Editing a nanobody against a bacterial KilA-N domain protein

The target, a bacterial KilA-N DNA-binding domain-containing protein: MDIQAIQQIIFYVRGQRVILDFHLAELYEVETKILKQAVRRNIERFPDDFMFELTKDEINSLIHNIRSQSVIFNWPSITYTPFAFTEQGVAMLSSVLRSERAIKVNI

The starting nanobody: EVQLVESGGGVVQPGGSLRLSCVASRITRSSRLMAWYRQTPGNQRDWLATIDFDGDSGYADSVKGRFTVSRDNAKNTVYLQMNSLRPEDTALYYCRDFIDGYWGQGTLVTVSS

Modelled complex:
């Protein structure tokens, strides 16, 4: 995924730029469940300014904003609550996934 | 300010079971990562398990297969089911809220014959 495509998967939540777990899972070529499990096993490395769970209201607001704008991005059909990662959280996630024998991702 | 209260600790024989509860009050957000820790005197608190809002969990190797974390979001309560208890599980058990970093006061579990 090139830099321009990465910019299209950045959202604003709680006044911060974030990337969601399912997009990061795609970038790292791992299943979202595996990515989230690695975070839960290493939760002490993810303070709330690195990573947080979206609320139902935040999910609904993001979906509404996407539908009222360009159709370049489609929200995937998911039944779970996504994790959102700030820039610091993405850096930490890369380290965590590497130490848990994660697939390397070129960003 | 989040307030966490653990309960359910007690004295049990090796091989026994206990279920701990952690009730959260004064919650400012609905989406919360919670974890269980334990501590023996003179040592740091050891992470045991994490549970997310959807009920998905992760476990430390030392308790995997014996402990199960669960939650009831309607009651703002997280549980730790502890089975096949061993003397080395004797500790003060804490729950933690990761959004604000709050801890409960702990509940004592003693495993002795």
């Amino acid at each position: 995924m090139d830099i321009q495509a990465i910019q299209q998967i950045i959202f604003y939540v709680r006044g911060q730029r974030v990337i969601l777990d399912f997009h990061l899972a795609e970038l790292y070529e791992v299943e979202t469940k595996i990515l989230k499990q690695a975070v839960r096993r290493n939760i002490e490395r993810f303070p709330d300014d690195f990573m947080f769970e979206l609320t139902k209201d935040e999910i609904n607001s993001l979906i509404h904003n996407i539908r009222s704008q360009s159709v370049i991005f489609n929200w995937p059909s998911i039944t779970y609550t996504p994790f959102a990662f700030t820039e610091q959280g993405v850096a930490m996630l890369s380290s965590v996934l590497r130490s848990e024998r994660a697939i390397k991702v070129n960003i | 300010e989040v307030q966490l209260v653990e309960s359910g600790g007690g004295v049990v024989q090796p091989g026994g079971s206990l279920r701990l509860s952690c009730v959260a009050s004064r919650i400012t957000r609905s989406s919360r990562l919670m974890a269980w820790y334990r501590q023996t005197p003179g040592n740091q608190r050891d992470w045991l398990a994490t549970i997310d809002f959807d009920g998905d969990s992760g476990y430390a190797d030392s308790v995997k297969g014996r402990f199960t974390v669960s939650r009831d979001n309607a009651k703002n309560t997280v549980y730790l089911q502890m089975n096949s208890l061993r003397p080395e599980d004797t500790a003060l058990y804490y729950c933690r809220d990761f959004i604000d970093g709050y801890w409960g006061q702990g509940t004592l579990v003693t495993v002795s014959s």

The site spans the target's helical Gln37, Arg40, Arg41, Ile43 and Glu44, strand residues Met51, Glu53 and Phe83, and loop residues including Asp48, Tyr80 and Thr81. Numbering runs sequentially along each chain, without an antibody scheme. All structures and outcomes are computed, and none is confirmed by experiment. Each step edits the nanobody and is compared with the incumbent, the best design so far.

What comes of changing phenylalanine 53 to methionine in CDR2, where the backbone hydrogen-bonds to the target's Glu53? The variant scores below the starting design. The bond survives, so the contacts leave the drop unexplained.

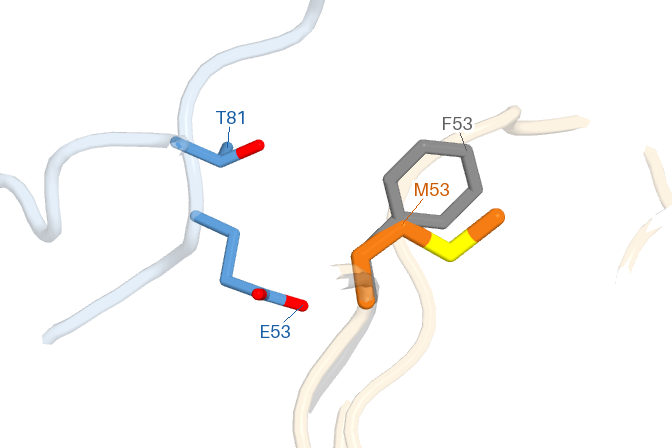
Phenylalanine 53 to methionine near the target's Glu53 and Thr81, with the old side chain gray, the new one orange and target residues blue. Throughout, dashed lines are the polar contacts of just the one model drawn; the text follows the consensus of the predictions, so the two can differ.

How about aspartate 54 to asparagine, tyrosine 59 to glutamate and arginine 96 to tyrosine together? The aspartate meets the target's Tyr80 and hydrogen-bonds to Thr81, the tyrosine grazes its Arg41, and the arginine has no steady partner. This scores far below the incumbent and cannot be placed reliably. Weakened bonding to Thr81 is one possible cause.

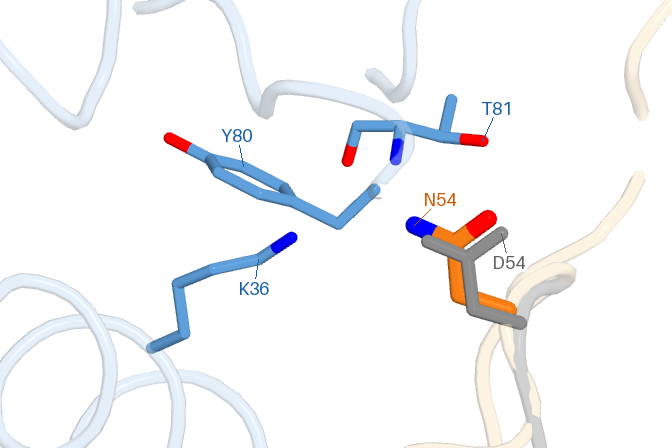
Aspartate 54 to asparagine, overlaid on the earlier pose, with the target's Lys36, Tyr80 and Thr81.

What happens with isoleucine 99 to lysine, at a CDR3 position just brushing the target's Asp48? It scores above the incumbent and is carried forward. The lysine lies against Asp48 and forms a salt bridge, so complementary charge probably helps.

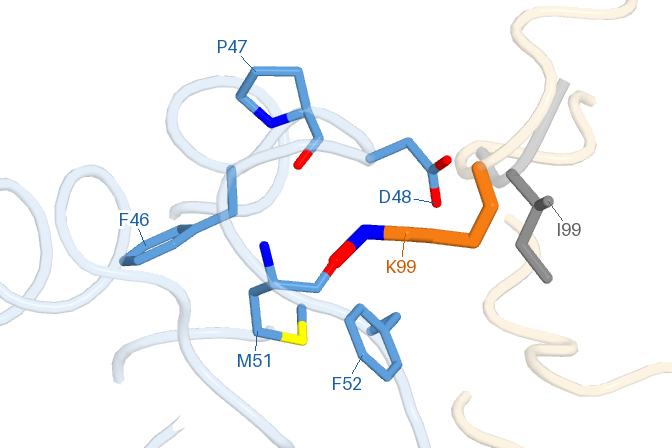
Isoleucine 99 to lysine beside the target's Phe46, Asp48 and Met51.

What follows from aspartate 54 to alanine with phenylalanine 98 to leucine? The aspartate bonds to the target's Thr81, and the phenylalanine rests on its Ile43. The pair scores far below the incumbent, with no dependable placement. Alanine's side chain cannot hydrogen-bond, though the leucine may share the blame.

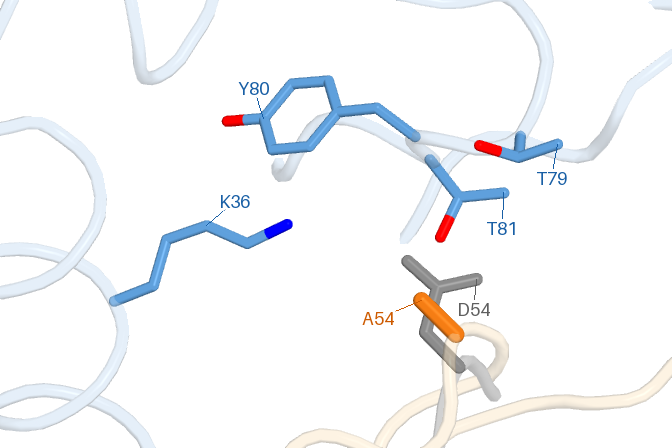
Aspartate 54 to alanine near the target's Tyr80 and Thr81.

How does glycine 58 to alanine fare, where CDR2 skims the target's Arg40 and Arg41? Scoring above the incumbent, it is kept. The added methyl group nestles against both arginines and plausibly fills a small gap, although some other contacts go, including a salt bridge from the nanobody's Asp61 to the target's Arg41.

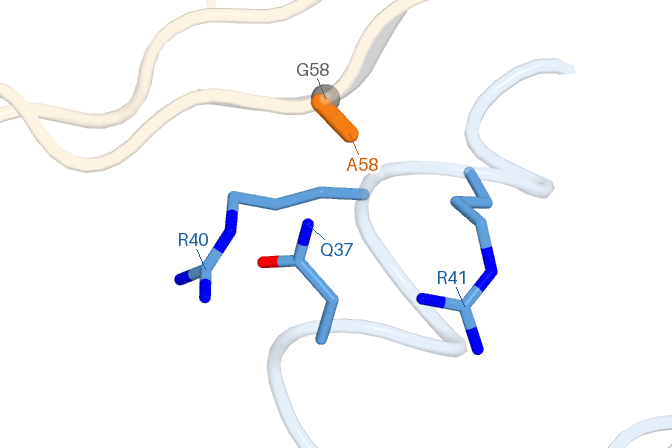
Glycine 58 to alanine beside the target's Gln37, Arg40 and Arg41.

What about alanine 58 to aspartate, against those same arginines, plus phenylalanine 98 to methionine, against the target's Ile43? The result scores far below the incumbent. The aspartate forms a salt bridge with Arg40 and the methionine still reaches Ile43, but the nanobody's Asp56 and Ser57 lose contacts with the target's Arg40 and Gln37, respectively. Crowding at position 58 may outweigh the charge match, though neither edit is isolated.

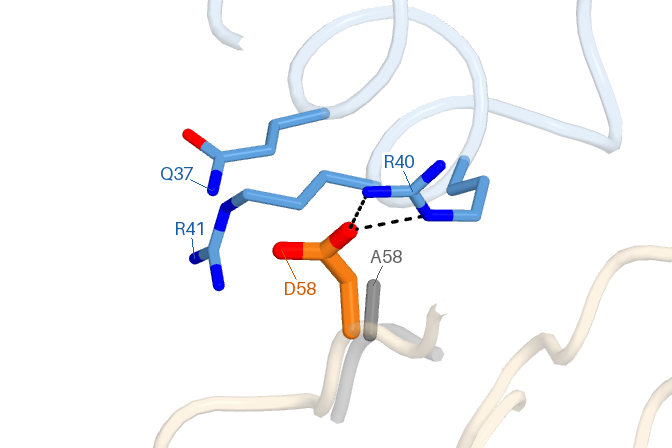
Alanine 58 to aspartate among the target's Gln37, Arg40 and Arg41.

Does lysine 99 to serine matter, given that the lysine only grazes the target's Asp48 in this incumbent's model? It scores below the incumbent. Serine also grazes Asp48, while the nanobody's Leu33 loses a backbone bond to the target's Glu53. Lost charge attraction may contribute.

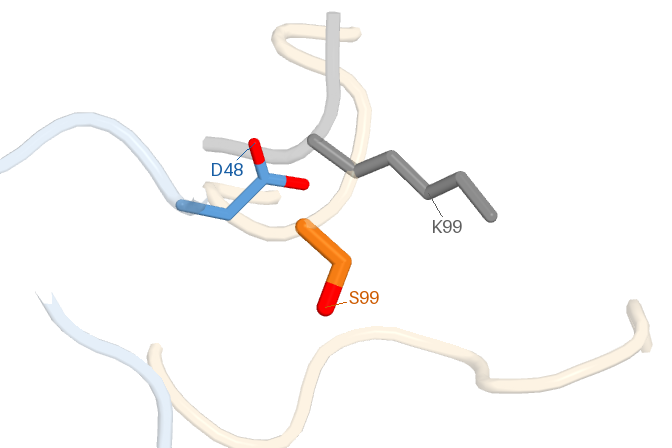
Lysine 99 to serine beside the target's Asp48.

How do arginine 29 to serine, aspartate 52 to leucine and aspartate 54 to asparagine combine? The old residues respectively make a backbone bond to the target's Arg14, a salt bridge to its Arg40 and hydrogen bonds to its Thr81. The trio scores far below the incumbent, and its position is uncertain. Removing two acids facing a basic patch is a plausible cause.

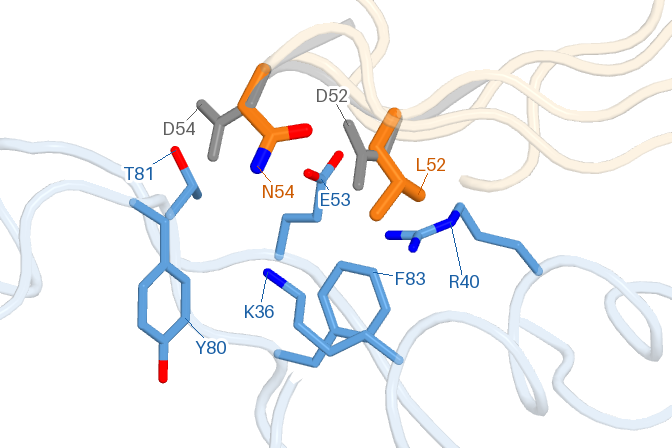
Aspartate 52 to leucine and aspartate 54 to asparagine, overlaid on the earlier pose, near the target's Lys36, Arg40 and Thr81.

What results from leucine 33 to isoleucine, serine 57 to alanine and phenylalanine 98 to asparagine? The leucine, in CDR1, contacts the target's Ile43, Met51 and Glu53, the serine's backbone bonds to its Gln37, and the phenylalanine meets its Ile43. This set scores above the incumbent, and all three edits stay. Isoleucine additionally reaches the target's Phe83, alanine keeps the backbone bond, and asparagine adds a hydrogen bond to the target's Phe46 backbone. The nanobody's Asp56 also gains a salt bridge to the target's Arg40, so credit cannot be assigned.

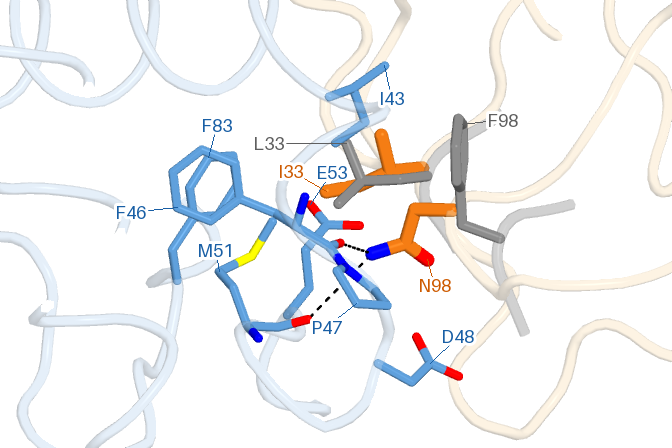
Leucine 33 to isoleucine and phenylalanine 98 to asparagine near the target's Ile43, Phe46, Met51 and Phe83.

What if two edits are reversed, isoleucine 33 to leucine on that hydrophobic patch and lysine 99 to isoleucine at the salt bridge with the target's Asp48? The variant scores about level with the incumbent, which stays. Leucine covers the same residues, and isoleucine touches Asp48 without the bridge. That bridge appears dispensable here, unless the edits offset each other.

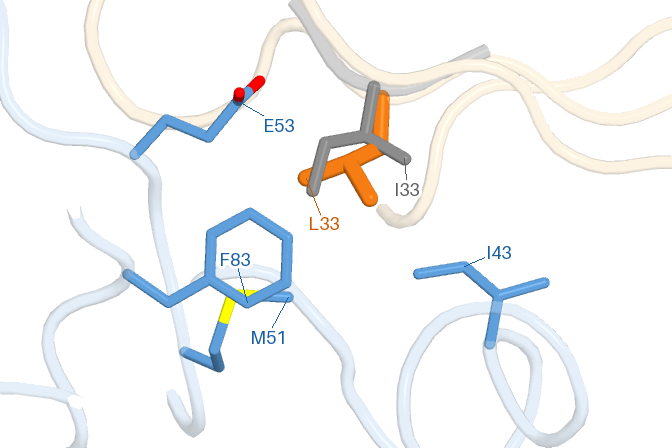
Isoleucine 33 to leucine against the target's Ile43, Met51, Glu53 and Phe83.

Where does isoleucine 33 to lysine with aspartate 54 to tyrosine lead? These residues contact the target's hydrophobic patch and its Thr81, respectively. The design scores far below the incumbent and has no trustworthy placement. Either a charge among nonpolar side chains or a bulky ring beside Thr81 could be responsible.

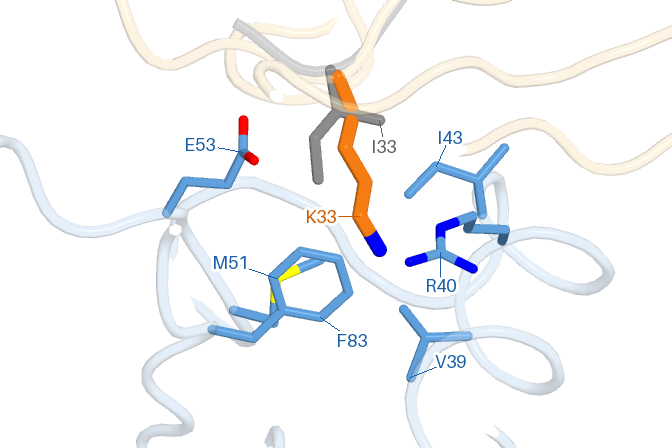
Isoleucine 33 to lysine, overlaid on the earlier pose, near the target's Ile43, Met51 and Phe83.

How does CDR1 respond to serine 31 to leucine and arginine 32 to glycine? The serine has no steady partner, while the arginine forms a salt bridge with the target's Glu53 and bonds to its Leu54 backbone. The pair scores above the incumbent and replaces it. Leucine finds no steady partner either and glycine only brushes Glu53, but the nanobody's Ile33 gains a backbone bond to that glutamate, and its Tyr37 regains contact with the target's Glu44. The loop may simply settle better.

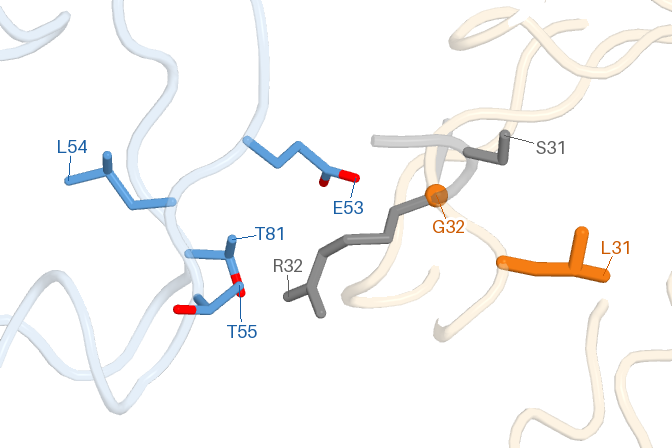
Serine 31 to leucine and arginine 32 to glycine near the target's Glu53, Leu54 and Thr55.

What does asparagine 98 to tryptophan do, where the asparagine meets the target's Ile43 and bonds to its Phe46 backbone? It scores much the same as the incumbent and is not kept. Tryptophan preserves both interactions and reaches the target's Glu44, with gains and losses elsewhere. There seems to be room for a large hydrogen-bond donor.

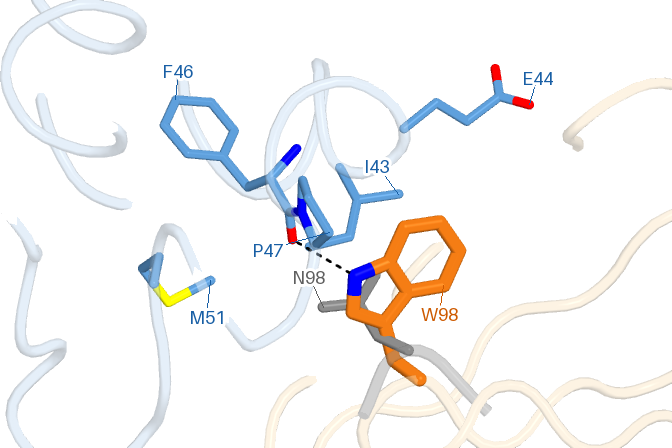
Asparagine 98 to tryptophan near the target's Ile43, Glu44 and Phe46.

And alanine 57 to threonine, where the backbone bonds to the target's Gln37? The score is essentially unchanged, so alanine remains. The bond persists, suggesting that either small side chain fits.

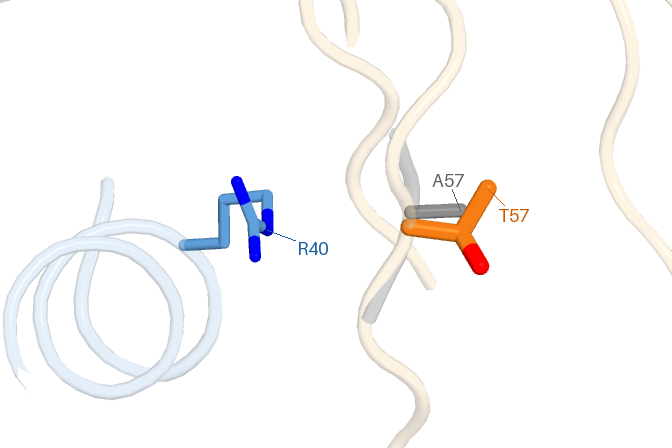
Alanine 57 to threonine near the target's Arg40.

What is the effect of phenylalanine 53 to tryptophan, alanine 58 to glycine and lysine 99 to leucine? The old residues engage the target's Glu53, its Arg40 and Arg41, and its Asp48, respectively. Together the edits score far below the incumbent. Tryptophan keeps the backbone bond, but glycine only skims Arg40 and leucine loses the salt bridge. Several losses probably add up.

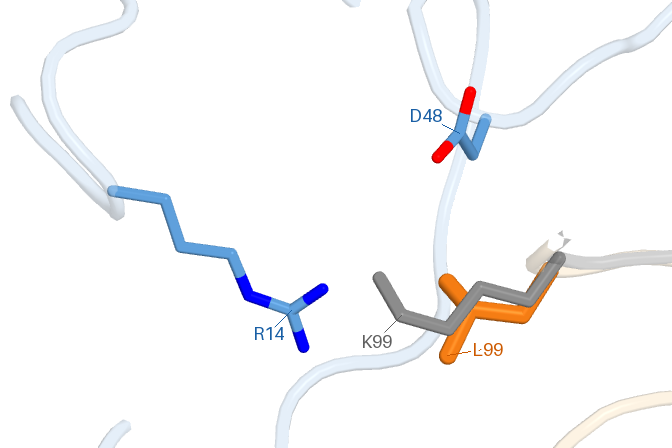
Lysine 99 to leucine near the target's Arg14 and Asp48.

How about glycine 32 to lysine, isoleucine 33 to valine and aspartate 56 to glycine? The glycine brushes the target's Glu53, the isoleucine covers its hydrophobic patch, and the aspartate pairs with its Arg40. This variant scores far below the incumbent. Lysine makes only glancing contacts, valine loses the target's Met51 and Phe83, and position 56 loses its salt bridge. The shorter side chains likely leave the interface underfilled.

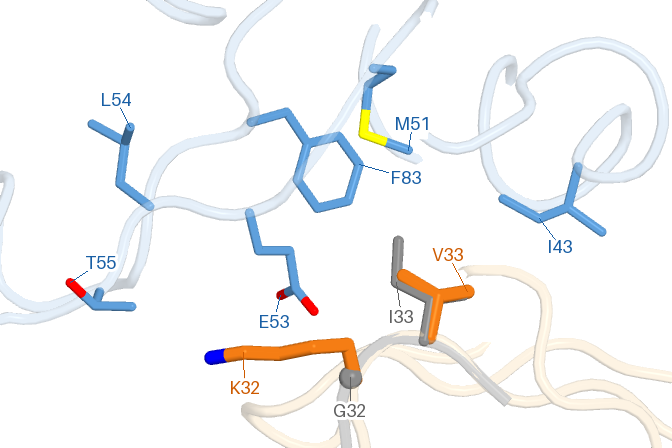
Glycine 32 to lysine and isoleucine 33 to valine near the target's Ile43, Met51, Glu53 and Phe83.

What happens with alanine 58 to lysine, where the alanine sits against the target's Arg40 and Arg41? It scores far below the incumbent, with no reliable placement. A long, positive side chain probably both crowds and repels the arginines.

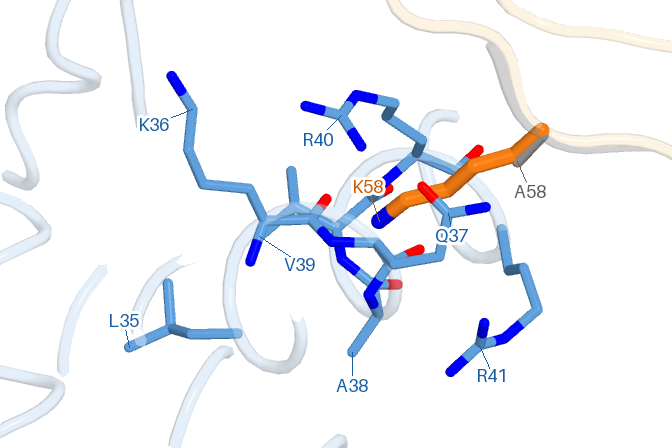
Alanine 58 to lysine, overlaid on the earlier pose, beside the target's Gln37, Arg40 and Arg41.

What comes of alanine 57 to phenylalanine with asparagine 98 to glutamate? The alanine's backbone bonds to the target's Gln37, and the asparagine meets its Ile43 and bonds to its Phe46 backbone. The combination scores far below the incumbent. The Gln37 bond and Ile43 contact remain, but the Phe46 bond goes. Glutamate's charged side chain cannot donate that bond, although phenylalanine's bulk may also matter.

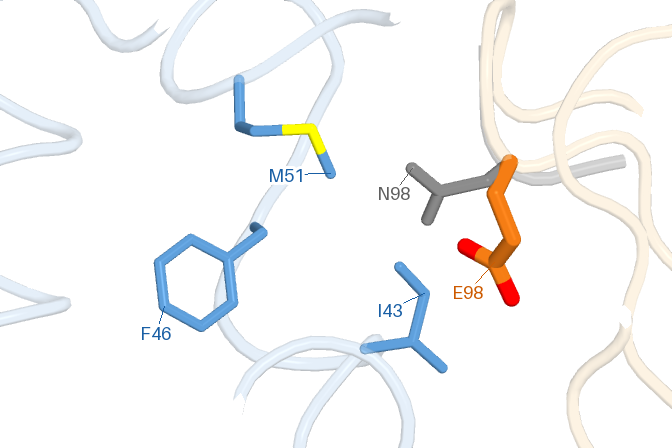
Asparagine 98 to glutamate near the target's Ile43, Phe46 and Met51.

The best design carries Leu31, Gly32, Ile33, Ala57, Ala58, Asn98 and Lys99. It scores far above the start, and its interface is predicted with confidence: EVQLVESGGGVVQPGGSLRLSCVASRITRSLGIMAWYRQTPGNQRDWLATIDFDGDAAYADSVKGRFTVSRDNAKNTVYLQMNSLRPEDTALYYCRDNKDGYWGQGTLVTVSS

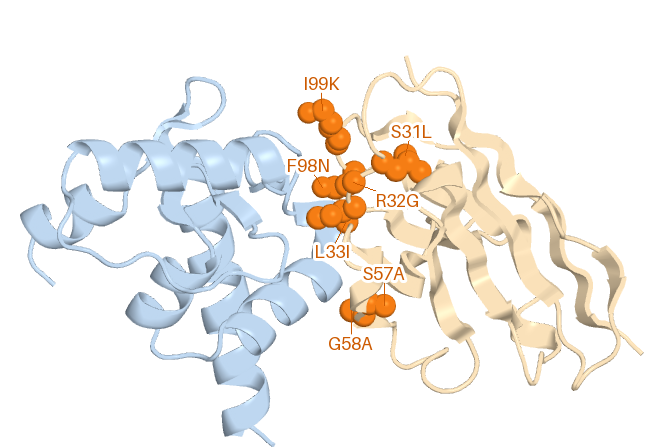
The final complex, with the target pale blue, the nanobody pale orange and side chains that differ from the start as orange spheres.

The predictions favor nanobody acids at 52 and 56 paired with the target's Arg40, and Asp54 hydrogen-bonded to its Thr81. Every variant replacing one of these scores far lower, though always alongside other edits. The target's Ile43, Met51 and Phe83 suit isoleucine or leucine at nanobody position 33, preceded by Leu31 and Gly32, whose benefit is shown only as a pair. Its Arg40 and Arg41 favor alanine at 58, with a small residue at 57. Position 98 does well with a donor for the target's Phe46 backbone, and lysine at 99 helps near its Asp48 in some backgrounds. Phenylalanine is preferred at nanobody position 53, for unclear reasons. The clearest thing to avoid is lysine at 58, while aspartate there, lysine or valine at 33, phenylalanine at 57 and glutamate at 98 are suspect from combined edits.